# Designing an antibody against a DUF3127 protein

The target is a DUF3127 domain-containing protein from unclassified Bacteroidales, possibly just one domain of it.

Target sequence: MEIIGKIVVVLPVQTGANKSGKAWSKQVYVLEETDARYPQKVVFELFGEQRIKDADLHIDEVVKLYFSIDGSEYNGKWYSKNNGFRVEKQ

The binder is an antibody Fv, with each chain numbered sequentially.

Starting design: VH: EVQLQESGAELVRPGTSVKMSCKAAGYTSTYNYFGWVKQRPGHGLEWIGDIYEDLGLTNYNEKFKGKATLTADTSSSTAYMQLSSLTSEDSALYYCARGNYYGTLSFEYWGQGTLVTVSA VL: DIVMTQSPASLSASVGETVTITCRASENVRHHLTWYQQKQGKSPQLLVYNAAKLAEGVPSRFSGSGSGTQFSLKINSLQPEDFGSYYCQHRYYVPSTFGTGTKLEIK

Here is the predicted structure of the unmutated complex.
Amino acid sequence: MEIIGKIVVVLPVQTGANKSGKAWSKQVYVLEETDARYPQKVVFELFGEQRIKDADLHIDEVVKLYFSIDGSEYNGKWYSKNNGFRVEKQ
Amino acid sequence: EVQLQESGAELVRPGTSVKMSCKAAGYTSTYNYFGWVKQRPGHGLEWIGDIYEDLGLTNYNEKFKGKATLTADTSSSTAYMQLSSLTSEDSALYYCARGNYYGTLSFEYWGQGTLVTVSA
Amino acid sequence: DIVMTQSPASLSASVGETVTITCRASENVRHHLTWYQQKQGKSPQLLVYNAAKLAEGVPSRFSGSGSGTQFSLKINSLQPEDFGSYYCQHRYYVPSTFGTGTKLEIK
Repeated sequence: MEIIGKIVVVLPVQTGANKSGKAWSKQVYVLEETDARYPQKVVFELFGEQRIKDADLHIDEVVKLYFSIDGSEYNGKWYSKNNGFRVEKQ
Repeated sequence: EVQLQESGAELVRPGTSVKMSCKAAGYTSTYNYFGWVKQRPGHGLEWIGDIYEDLGLTNYNEKFKGKATLTADTSSSTAYMQLSSLTSEDSALYYCARGNYYGTLSFEYWGQGTLVTVSA
Repeated sequence: DIVMTQSPASLSASVGETVTITCRASENVRHHLTWYQQKQGKSPQLLVYNAAKLAEGVPSRFSGSGSGTQFSLKINSLQPEDFGSYYCQHRYYVPSTFGTGTKLEIK
């Protein structure tokens, strides 16, 4: 899925390690749709240190976000997240 | 200008829980959030976590997961922190703070602190 | 976790002197570095954000600089109200961490 919008939120990078000790990183952002009658806000994440570094997203940048929607279950509840896999600065 | 009013000091027994509050009053910009910080002598300042009430997001310091639970009531501009399974290590001054996540994520405003004393 | 090391841990200075306090991050935190002042018995107060931006109402004798892993807070022409403790904080990673602190005492 694709959307064009302005980055309005950049939260701190989260890090951790899996059971084998392999490091992981993720960062949550909010994109506000541009040039729409009823602009939507998309909360999305980038996973992986290199992806976060390459994207180098800053507040007020306009980007094209390519993302997928993923569902997960925890303790009988279902959650949805938007996984960014490609970002193009406009 | 924002003012943060924290709930009063707590004297509690080990193994119990305590829930403290932090109410924001005055003019606020958009994109506000609450953070919580622990201070005690010899340990400096420790970040506990942030709650972004209008995003439905909470970030915790892993050290405090299971110890602290952050909630908020957007309609009253009030944040809450519950500390569970209290021990003497939890005796500290606990600050709430308020910042803006559109800009700097710095804590622009601080409450007066809630003193928690855990005593047998 | 990112370790934030401040130097010196304490210093004594006279009114009118210029002092510099440093903060070193164990990893690159970009410009996501904040300075706070905490006077004895009081809450911390924001001084500098984004490494070098003065908070509203902060006197121009304060200045911040640096990026990446090395940051400084400079106080020109110290005033009596400047004595207290100073802390840096990074906001680039979770968990956010504070520096070890610098106590500035009157000589």

The site centers on the target's largely hydrophobic stretch from Val8 to Thr15, which runs from a strand through a loop into another strand. Neighboring strands and the Asp56–Ile59 loop complete it. All structures and binding effects here are computed predictions, and none has been measured in a laboratory.

Each design is compared with the incumbent, the best so far, which is initially the starting design.

## The central binding loops

Problem: Imagine a design carrying heavy-chain Tyr101→Trp/Gly103→Leu and light-chain Tyr93→Trp. In the incumbent, Tyr101 rests on the target's Val9, Gly103 grazes Ile59, and Tyr93 lies against Val13 and Thr15. How would affinity compare?

Solution: Predicted affinity is lower. Trp93 additionally reaches the target's Glu49 and Lys53, but Trp101 makes only glancing contact and Leu103 nothing steady. The pose shifts, and heavy-chain Tyr102 loses the target's Ile59 and Asp60. The combined bulk may unseat the binder.

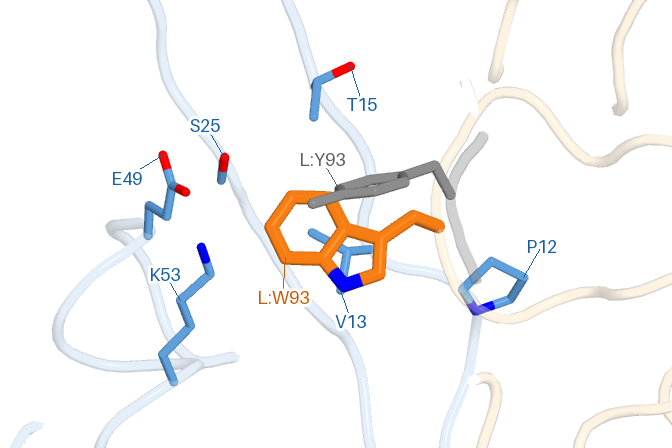
Light-chain Tyr93→Trp near target Val13, Thr15, Glu49 and Lys53, with the old side chain gray, the new one orange and target residues blue. Throughout, dashed lines are the polar contacts of just the one model drawn; the text counts only contacts that most of the models share.

Problem: Heavy-chain Gly103 skims the target's Ile59. Is Gly103→Phe alone harmful or helpful?

Solution: Harmful, by prediction. The ring still only skims Ile59, so it probably burdens the loop with bulk while burying little.

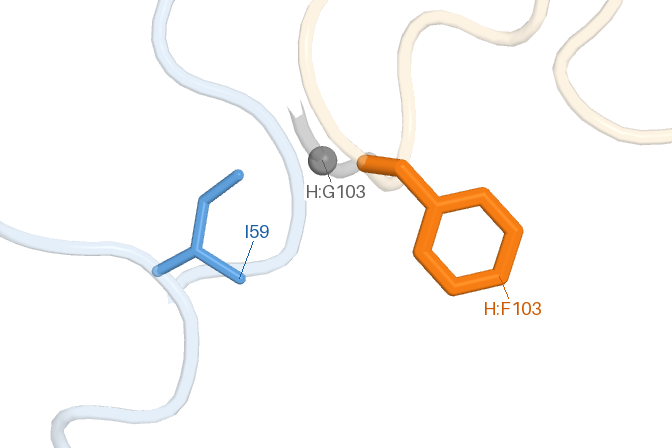
Heavy-chain Gly103→Phe beside target Ile59.

Problem: Is heavy-chain Tyr52→Arg/Tyr101→Ile with light-chain Tyr93→Leu an upgrade? These tyrosines cover the target's Leu11, Val9, and Val13 with Thr15, respectively.

Solution: No, a large predicted downgrade. No reliable binding arrangement emerges. Stripping rings from a hydrophobic surface and putting a charge near Leu11 could both hurt, but their effects cannot be separated.

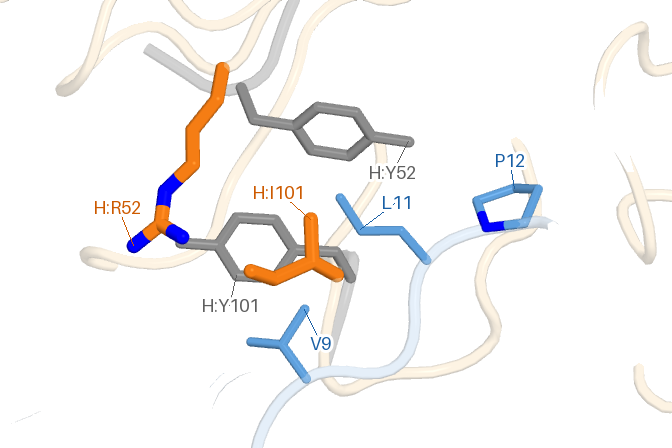
Heavy-chain Tyr52→Arg/Tyr101→Ile, laid onto the earlier design's pose, near target Val9, Leu11 and Pro12.

Problem: Suppose the changes are heavy-chain Gly56→Asp/Tyr102→Arg and light-chain Tyr93→Glu. Gly56 has no stable contact, Tyr102 touches the target's Val8 and Ile59 and hydrogen-bonds to Asp60, and Tyr93 meets Val13 and Thr15. What happens to affinity?

Solution: Modelled affinity is roughly unchanged. Arg102 forms a salt bridge with Asp60 and a hydrogen bond to the Val8 backbone, but approaches the target's similarly charged Lys6. Glu93 keeps only Val13, the new aspartate engages nothing, and some packing disappears elsewhere. Gains and losses plausibly cancel.

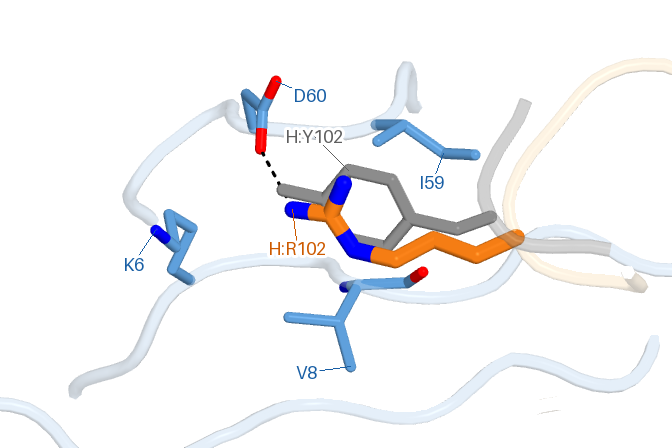
Heavy-chain Tyr102→Arg among target Lys6, Val8, Ile59 and Asp60.

## Around the edges of the site

Problem: Heavy-chain Thr30, in CDR-H1, makes no lasting contact with the target. Does Thr30→Ser harm or help?

Solution: Neither, the prediction suggests. Serine also stays clear, so the missing methyl group probably matters little.

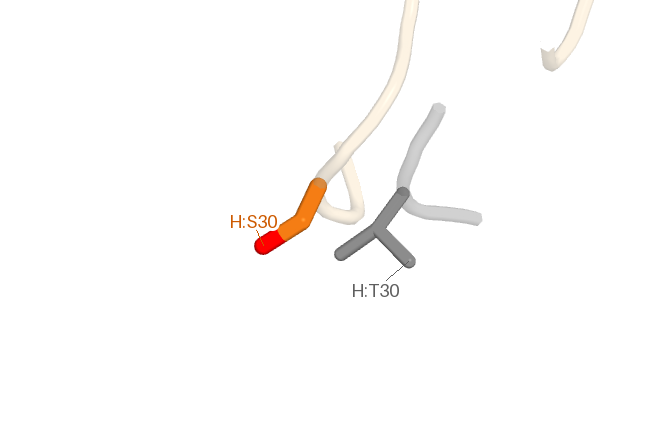
Heavy-chain Thr30→Ser, with no target residue close enough to draw.

Problem: Light-chain Tyr92, in CDR-L3, leans on the target's Val13 and hydrogen-bonds to it backbone to backbone. Is Tyr92→Phe an upgrade?

Solution: No, more of a predicted sidegrade. The backbone bond survives, the packing against Val13 fades, and heavy-chain Tyr31 picks up the target's Lys41. The hydroxyl appears dispensable.

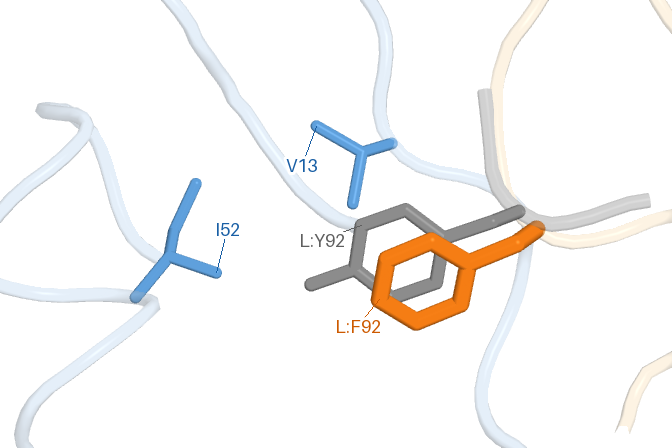
Light-chain Tyr92→Phe near target Val13 and Ile52.

Problem: Picture the incumbent with only heavy-chain Gly103→Ser, at the position that brushes the target's Ile59. How does affinity compare?

Solution: Computed affinity is comparable. Serine brushes Ile59 just as lightly. In this loop, a small side chain seems to fit where phenylalanine is a burden.

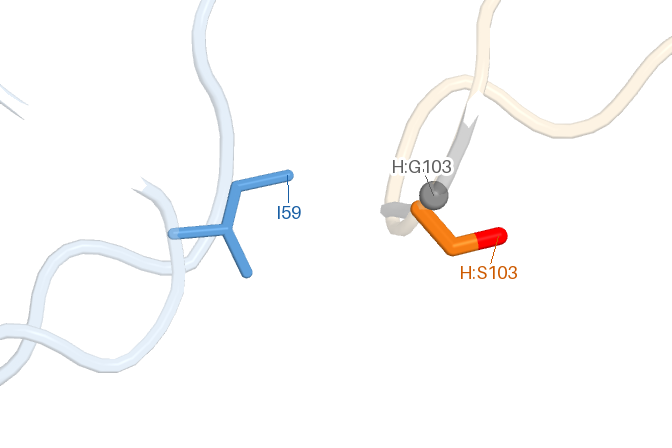
Heavy-chain Gly103→Ser beside target Ile59.

Problem: Is heavy-chain Thr30→Ser/Ser106→Ala with light-chain Arg91→Gln harmful or helpful? Neither heavy-chain residue steadily contacts the target, and Arg91 only grazes its Pro12.

Solution: Helpful, according to the prediction, and this design becomes the incumbent. The mutated residues gain no contacts, but heavy-chain Gly103 now hydrogen-bonds to the target's Val8, backbone to backbone. Packing on the target's Val30, Ile59 and Thr15 is lost. CDR-H3 may be settling differently against the strand. Thr30→Ser does little alone, which points toward the other mutations without singling out either.

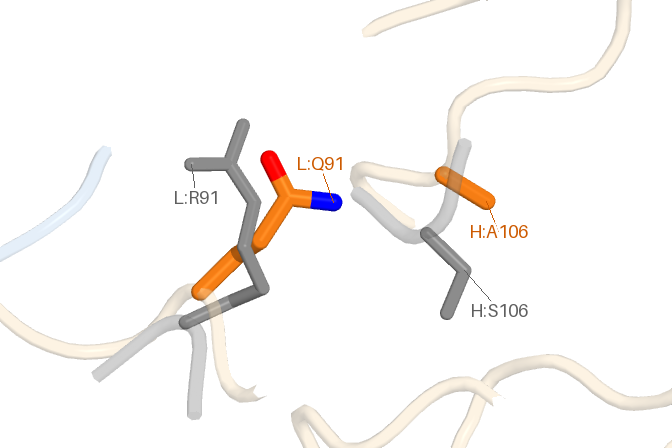
Light-chain Arg91→Gln and heavy-chain Ser106→Ala, with no target residue near enough to draw.

## Along the target's hydrophobic stretch

Problem: Heavy-chain Leu105, in CDR-H3, sits against the target's Pro12. Is Leu105→Phe an upgrade?

Solution: No, a predicted downgrade. Phenylalanine reaches Leu11 as well as Pro12, so the contacts do not explain the loss. The larger ring may strain the loop.

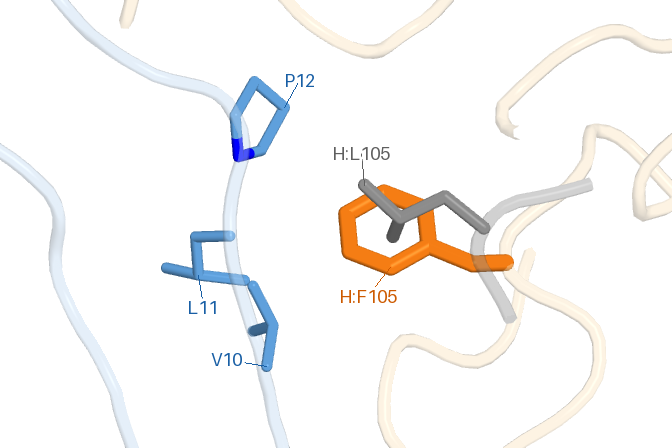
Heavy-chain Leu105→Phe near target Val10, Leu11 and Pro12.

Problem: Consider heavy-chain Tyr52→Leu/Leu57→Gly with light-chain Tyr92→Met. Tyr52 covers the target's Leu11, Leu57 touches Val28, and Tyr92 has both packing and a backbone bond with Val13. Where does affinity go?

Solution: Predicted affinity is far lower, and the complex has no dependable pose. Hydrophobic support is probably weakened on both chains at once, though no single mutation can be blamed.

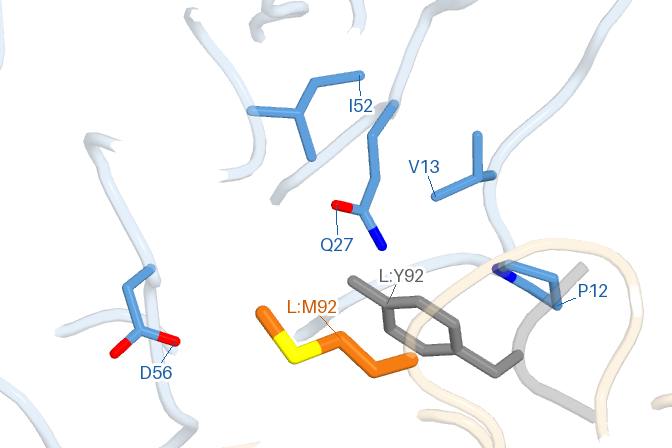
Light-chain Tyr92→Met near target Pro12, Val13 and Gln27.

Problem: Heavy-chain Tyr102 now rests on the target's Val8. Is Tyr102→Val harmful or helpful?

Solution: Neither, as modelled. Valine settles on Val9 instead. One hydrophobic contact seems to replace another, suggesting that this position needs no ring.

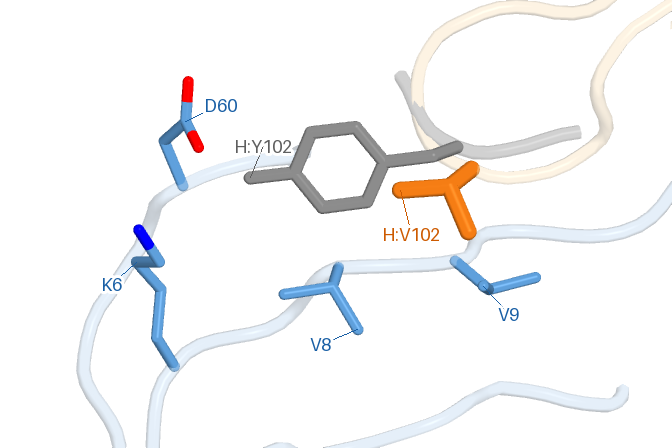
Heavy-chain Tyr102→Val near target Val8 and Val9.

Problem: Is heavy-chain Leu105→Pro, replacing the leucine that meets the target's Pro12, an upgrade?

Solution: Yes, a predicted upgrade, and the new incumbent. Proline nestles against Leu11 and Pro12, while heavy-chain Gly103 adds a backbone hydrogen bond with the target's Val10. Heavy-chain Leu55 gains the target's Val43, although light-chain Val94 loses its packing on Pro12. Phenylalanine reaches the same residues as proline, so the benefit likely comes from proline's compact ring holding the loop in a shape that pairs with the strand.

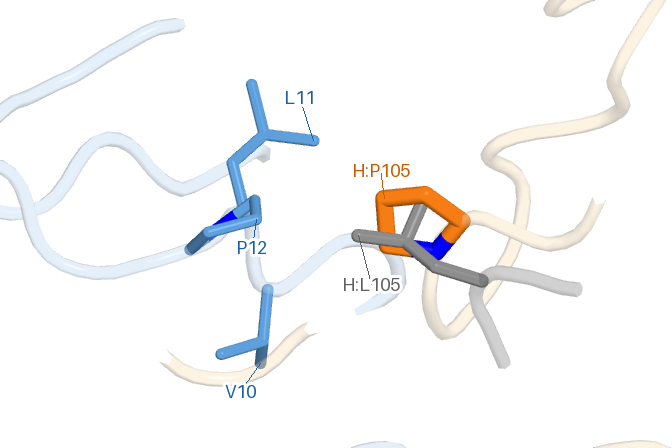
Heavy-chain Leu105→Pro near target Val10, Leu11 and Pro12.

Problem: Imagine changing only light-chain Tyr93→Phe, where the ring lies on the target's Val13. How would affinity compare?

Solution: Expected affinity is about the same. Phenylalanine keeps that contact, which apparently owes nothing to the hydroxyl.

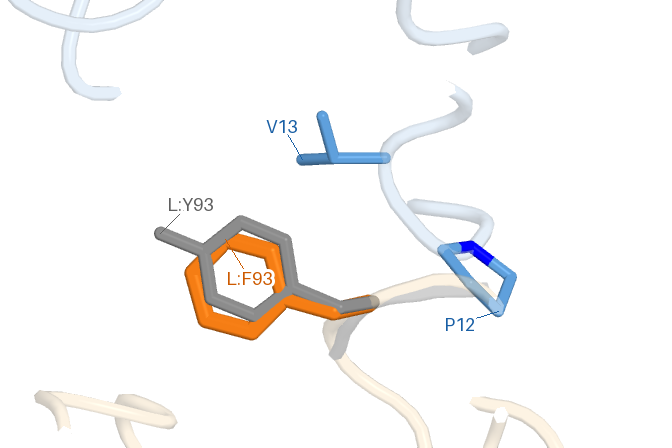
Light-chain Tyr93→Phe near target Pro12 and Val13.

## The CDR3 loops and their neighbors

Problem: Does heavy-chain Tyr101→Trp/Gly103→Ser with light-chain Tyr93→Asp harm or help? Tyr101 now spans the target's Val9 and Leu11, Gly103 pairs with the backbone of Val8 and Val10, and Tyr93 touches Val13.

Solution: It is predicted to do substantial harm. The pose moves, Trp101 retains only Leu11, and Ser103 loses the backbone pairing. Asp93 stays on Val13, but heavy-chain Tyr31 lets go of the target's Val9 and Lys41. Serine is tolerated at 103 before the pairing forms and may suit it less now, although the tryptophan or aspartate could equally be responsible.

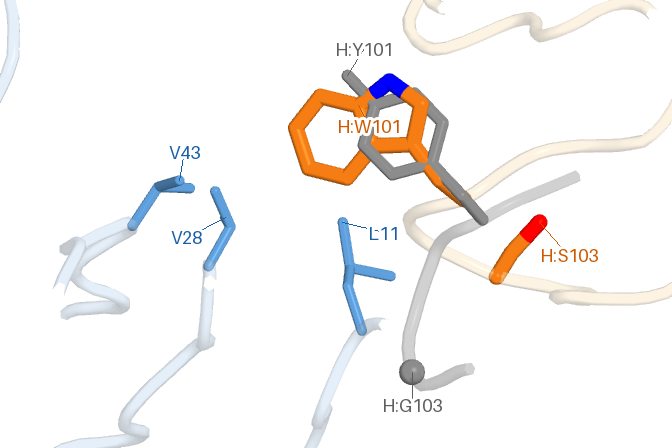
Heavy-chain Tyr101→Trp/Gly103→Ser near target Leu11, Val28 and Val43, with the old binder laid onto the new pose.

Problem: Is heavy-chain Tyr52→Gly/Tyr102→Glu with light-chain Val94→Ile an upgrade? Tyr52 covers the target's Leu11, Tyr102 meets Val8, and Val94 touches Gln14 while bonding to the Val13 backbone.

Solution: No, a steep downgrade in predicted binding. Glu102 keeps Val8 and Ile94 adds Pro12, but Gly52 holds nothing. Heavy-chain Leu55 moves from the target's Val43 to Leu11, Pro105 leaves Leu11, and Gly103 loses its bond to Val10. Removing the ring at 52 is a plausible cause, though it is not isolated.

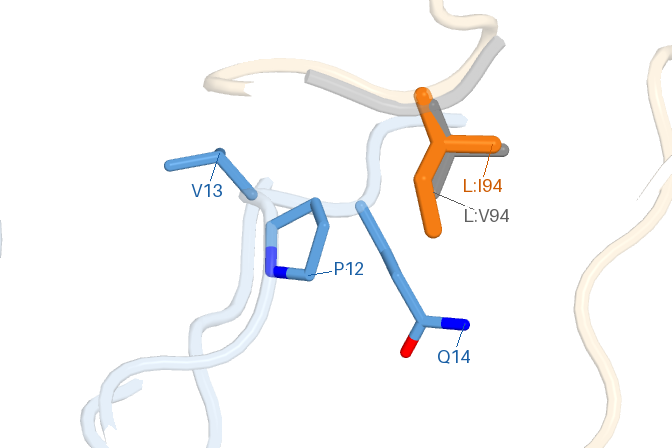
Light-chain Val94→Ile beside target Pro12, Val13 and Gln14.

Problem: Heavy-chain Thr104 lightly touches the target's Val10 and Ile59. With Thr104→Ser as the only difference, how would affinity compare?

Solution: Predicted affinity is higher, making this the incumbent. Serine touches the same residues just as faintly, so contacts offer no explanation. Dropping a branched side chain between Gly103 and Pro105 might ease the loop's fit.

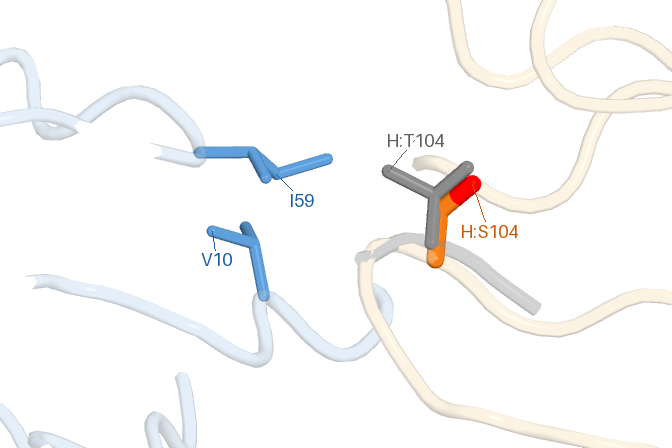
Heavy-chain Thr104→Ser near target Val10 and Ile59.

Problem: Light-chain Tyr92 still lies against the target's Val13 and bonds to its backbone. Is Tyr92→Ile harmful or helpful?

Solution: Very harmful, by prediction. The backbone bond remains and the packing goes. Phenylalanine shows that same pattern without penalty, so the lost contact is an insufficient explanation. CDR-L3 may need a flat aromatic ring here, or may accommodate isoleucine's branching poorly.

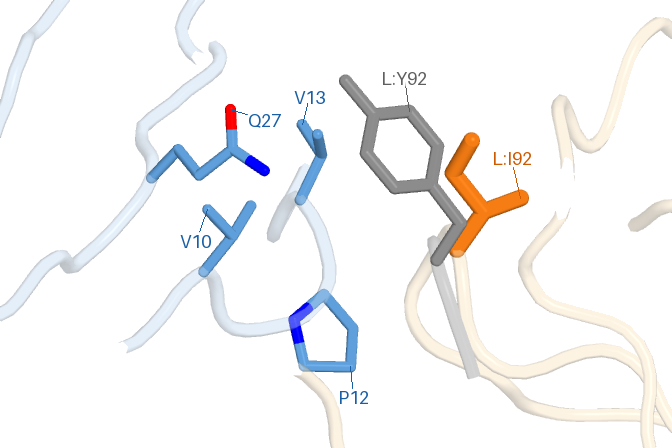
Light-chain Tyr92→Ile near target Val10, Pro12, Val13 and Gln27.

## What the target wants

The best design carries heavy-chain Thr30→Ser/Thr104→Ser/Leu105→Pro/Ser106→Ala and light-chain Arg91→Gln. It is predicted to bind far better than the starting design, with a confidently modelled interface.

Final design: VH: EVQLQESGAELVRPGTSVKMSCKAAGYTSSYNYFGWVKQRPGHGLEWIGDIYEDLGLTNYNEKFKGKATLTADTSSSTAYMQLSSLTSEDSALYYCARGNYYGSPAFEYWGQGTLVTVSA VL: DIVMTQSPASLSASVGETVTITCRASENVRHHLTWYQQKQGKSPQLLVYNAAKLAEGVPSRFSGSGSGTQFSLKINSLQPEDFGSYYCQHQYYVPSTFGTGTKLEIK

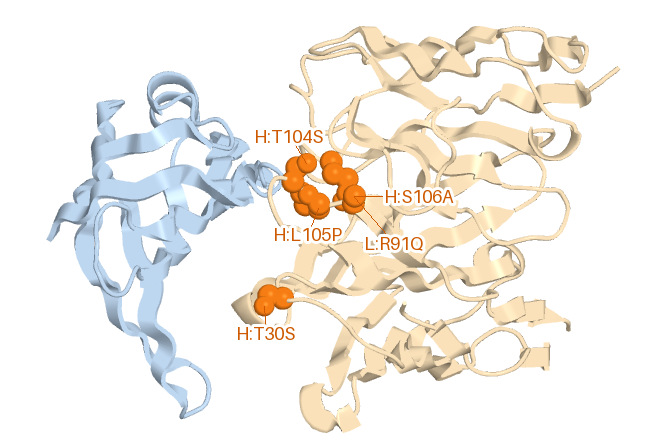
The whole final complex, with the target pale blue, the binder pale orange and side chains that differ from the start as orange spheres.

The predictions favor a binder that pairs with the target's backbone while covering the hydrophobic side chains alongside it. Heavy-chain Gly103 bonds to Val8 and Val10, and light-chain Tyr92 and Val94 bond to Val13. CDR-H3 does best with compact residues: glycine at 103, serine at 104 and proline at 105, against the target's Leu11 and Pro12.

Around that pairing, the predictions favor an aromatic ring at light-chain 92, and keeping heavy-chain Tyr52 over Leu11 and Tyr101 over Val9 and Leu11. Every design replacing either heavy-chain tyrosine fares worse, though always with other mutations present. Heavy-chain 102 is more forgiving, accepting valine, and light-chain 93 accepts phenylalanine.

Polar contacts, never tested by mutation, line the rim. Heavy-chain Tyr31 and Asn59 hydrogen-bond to the target's Lys41 and Gln14, while light-chain Arg30 forms a salt bridge with its Asp56 and bonds to its Leu57 and His58.

The predictions argue against bulky rings at heavy-chain 103 or 105, isoleucine at light-chain 92, and removing several interface tyrosines together. On this target, they appear to reward a well-seated loop more than a larger side chain.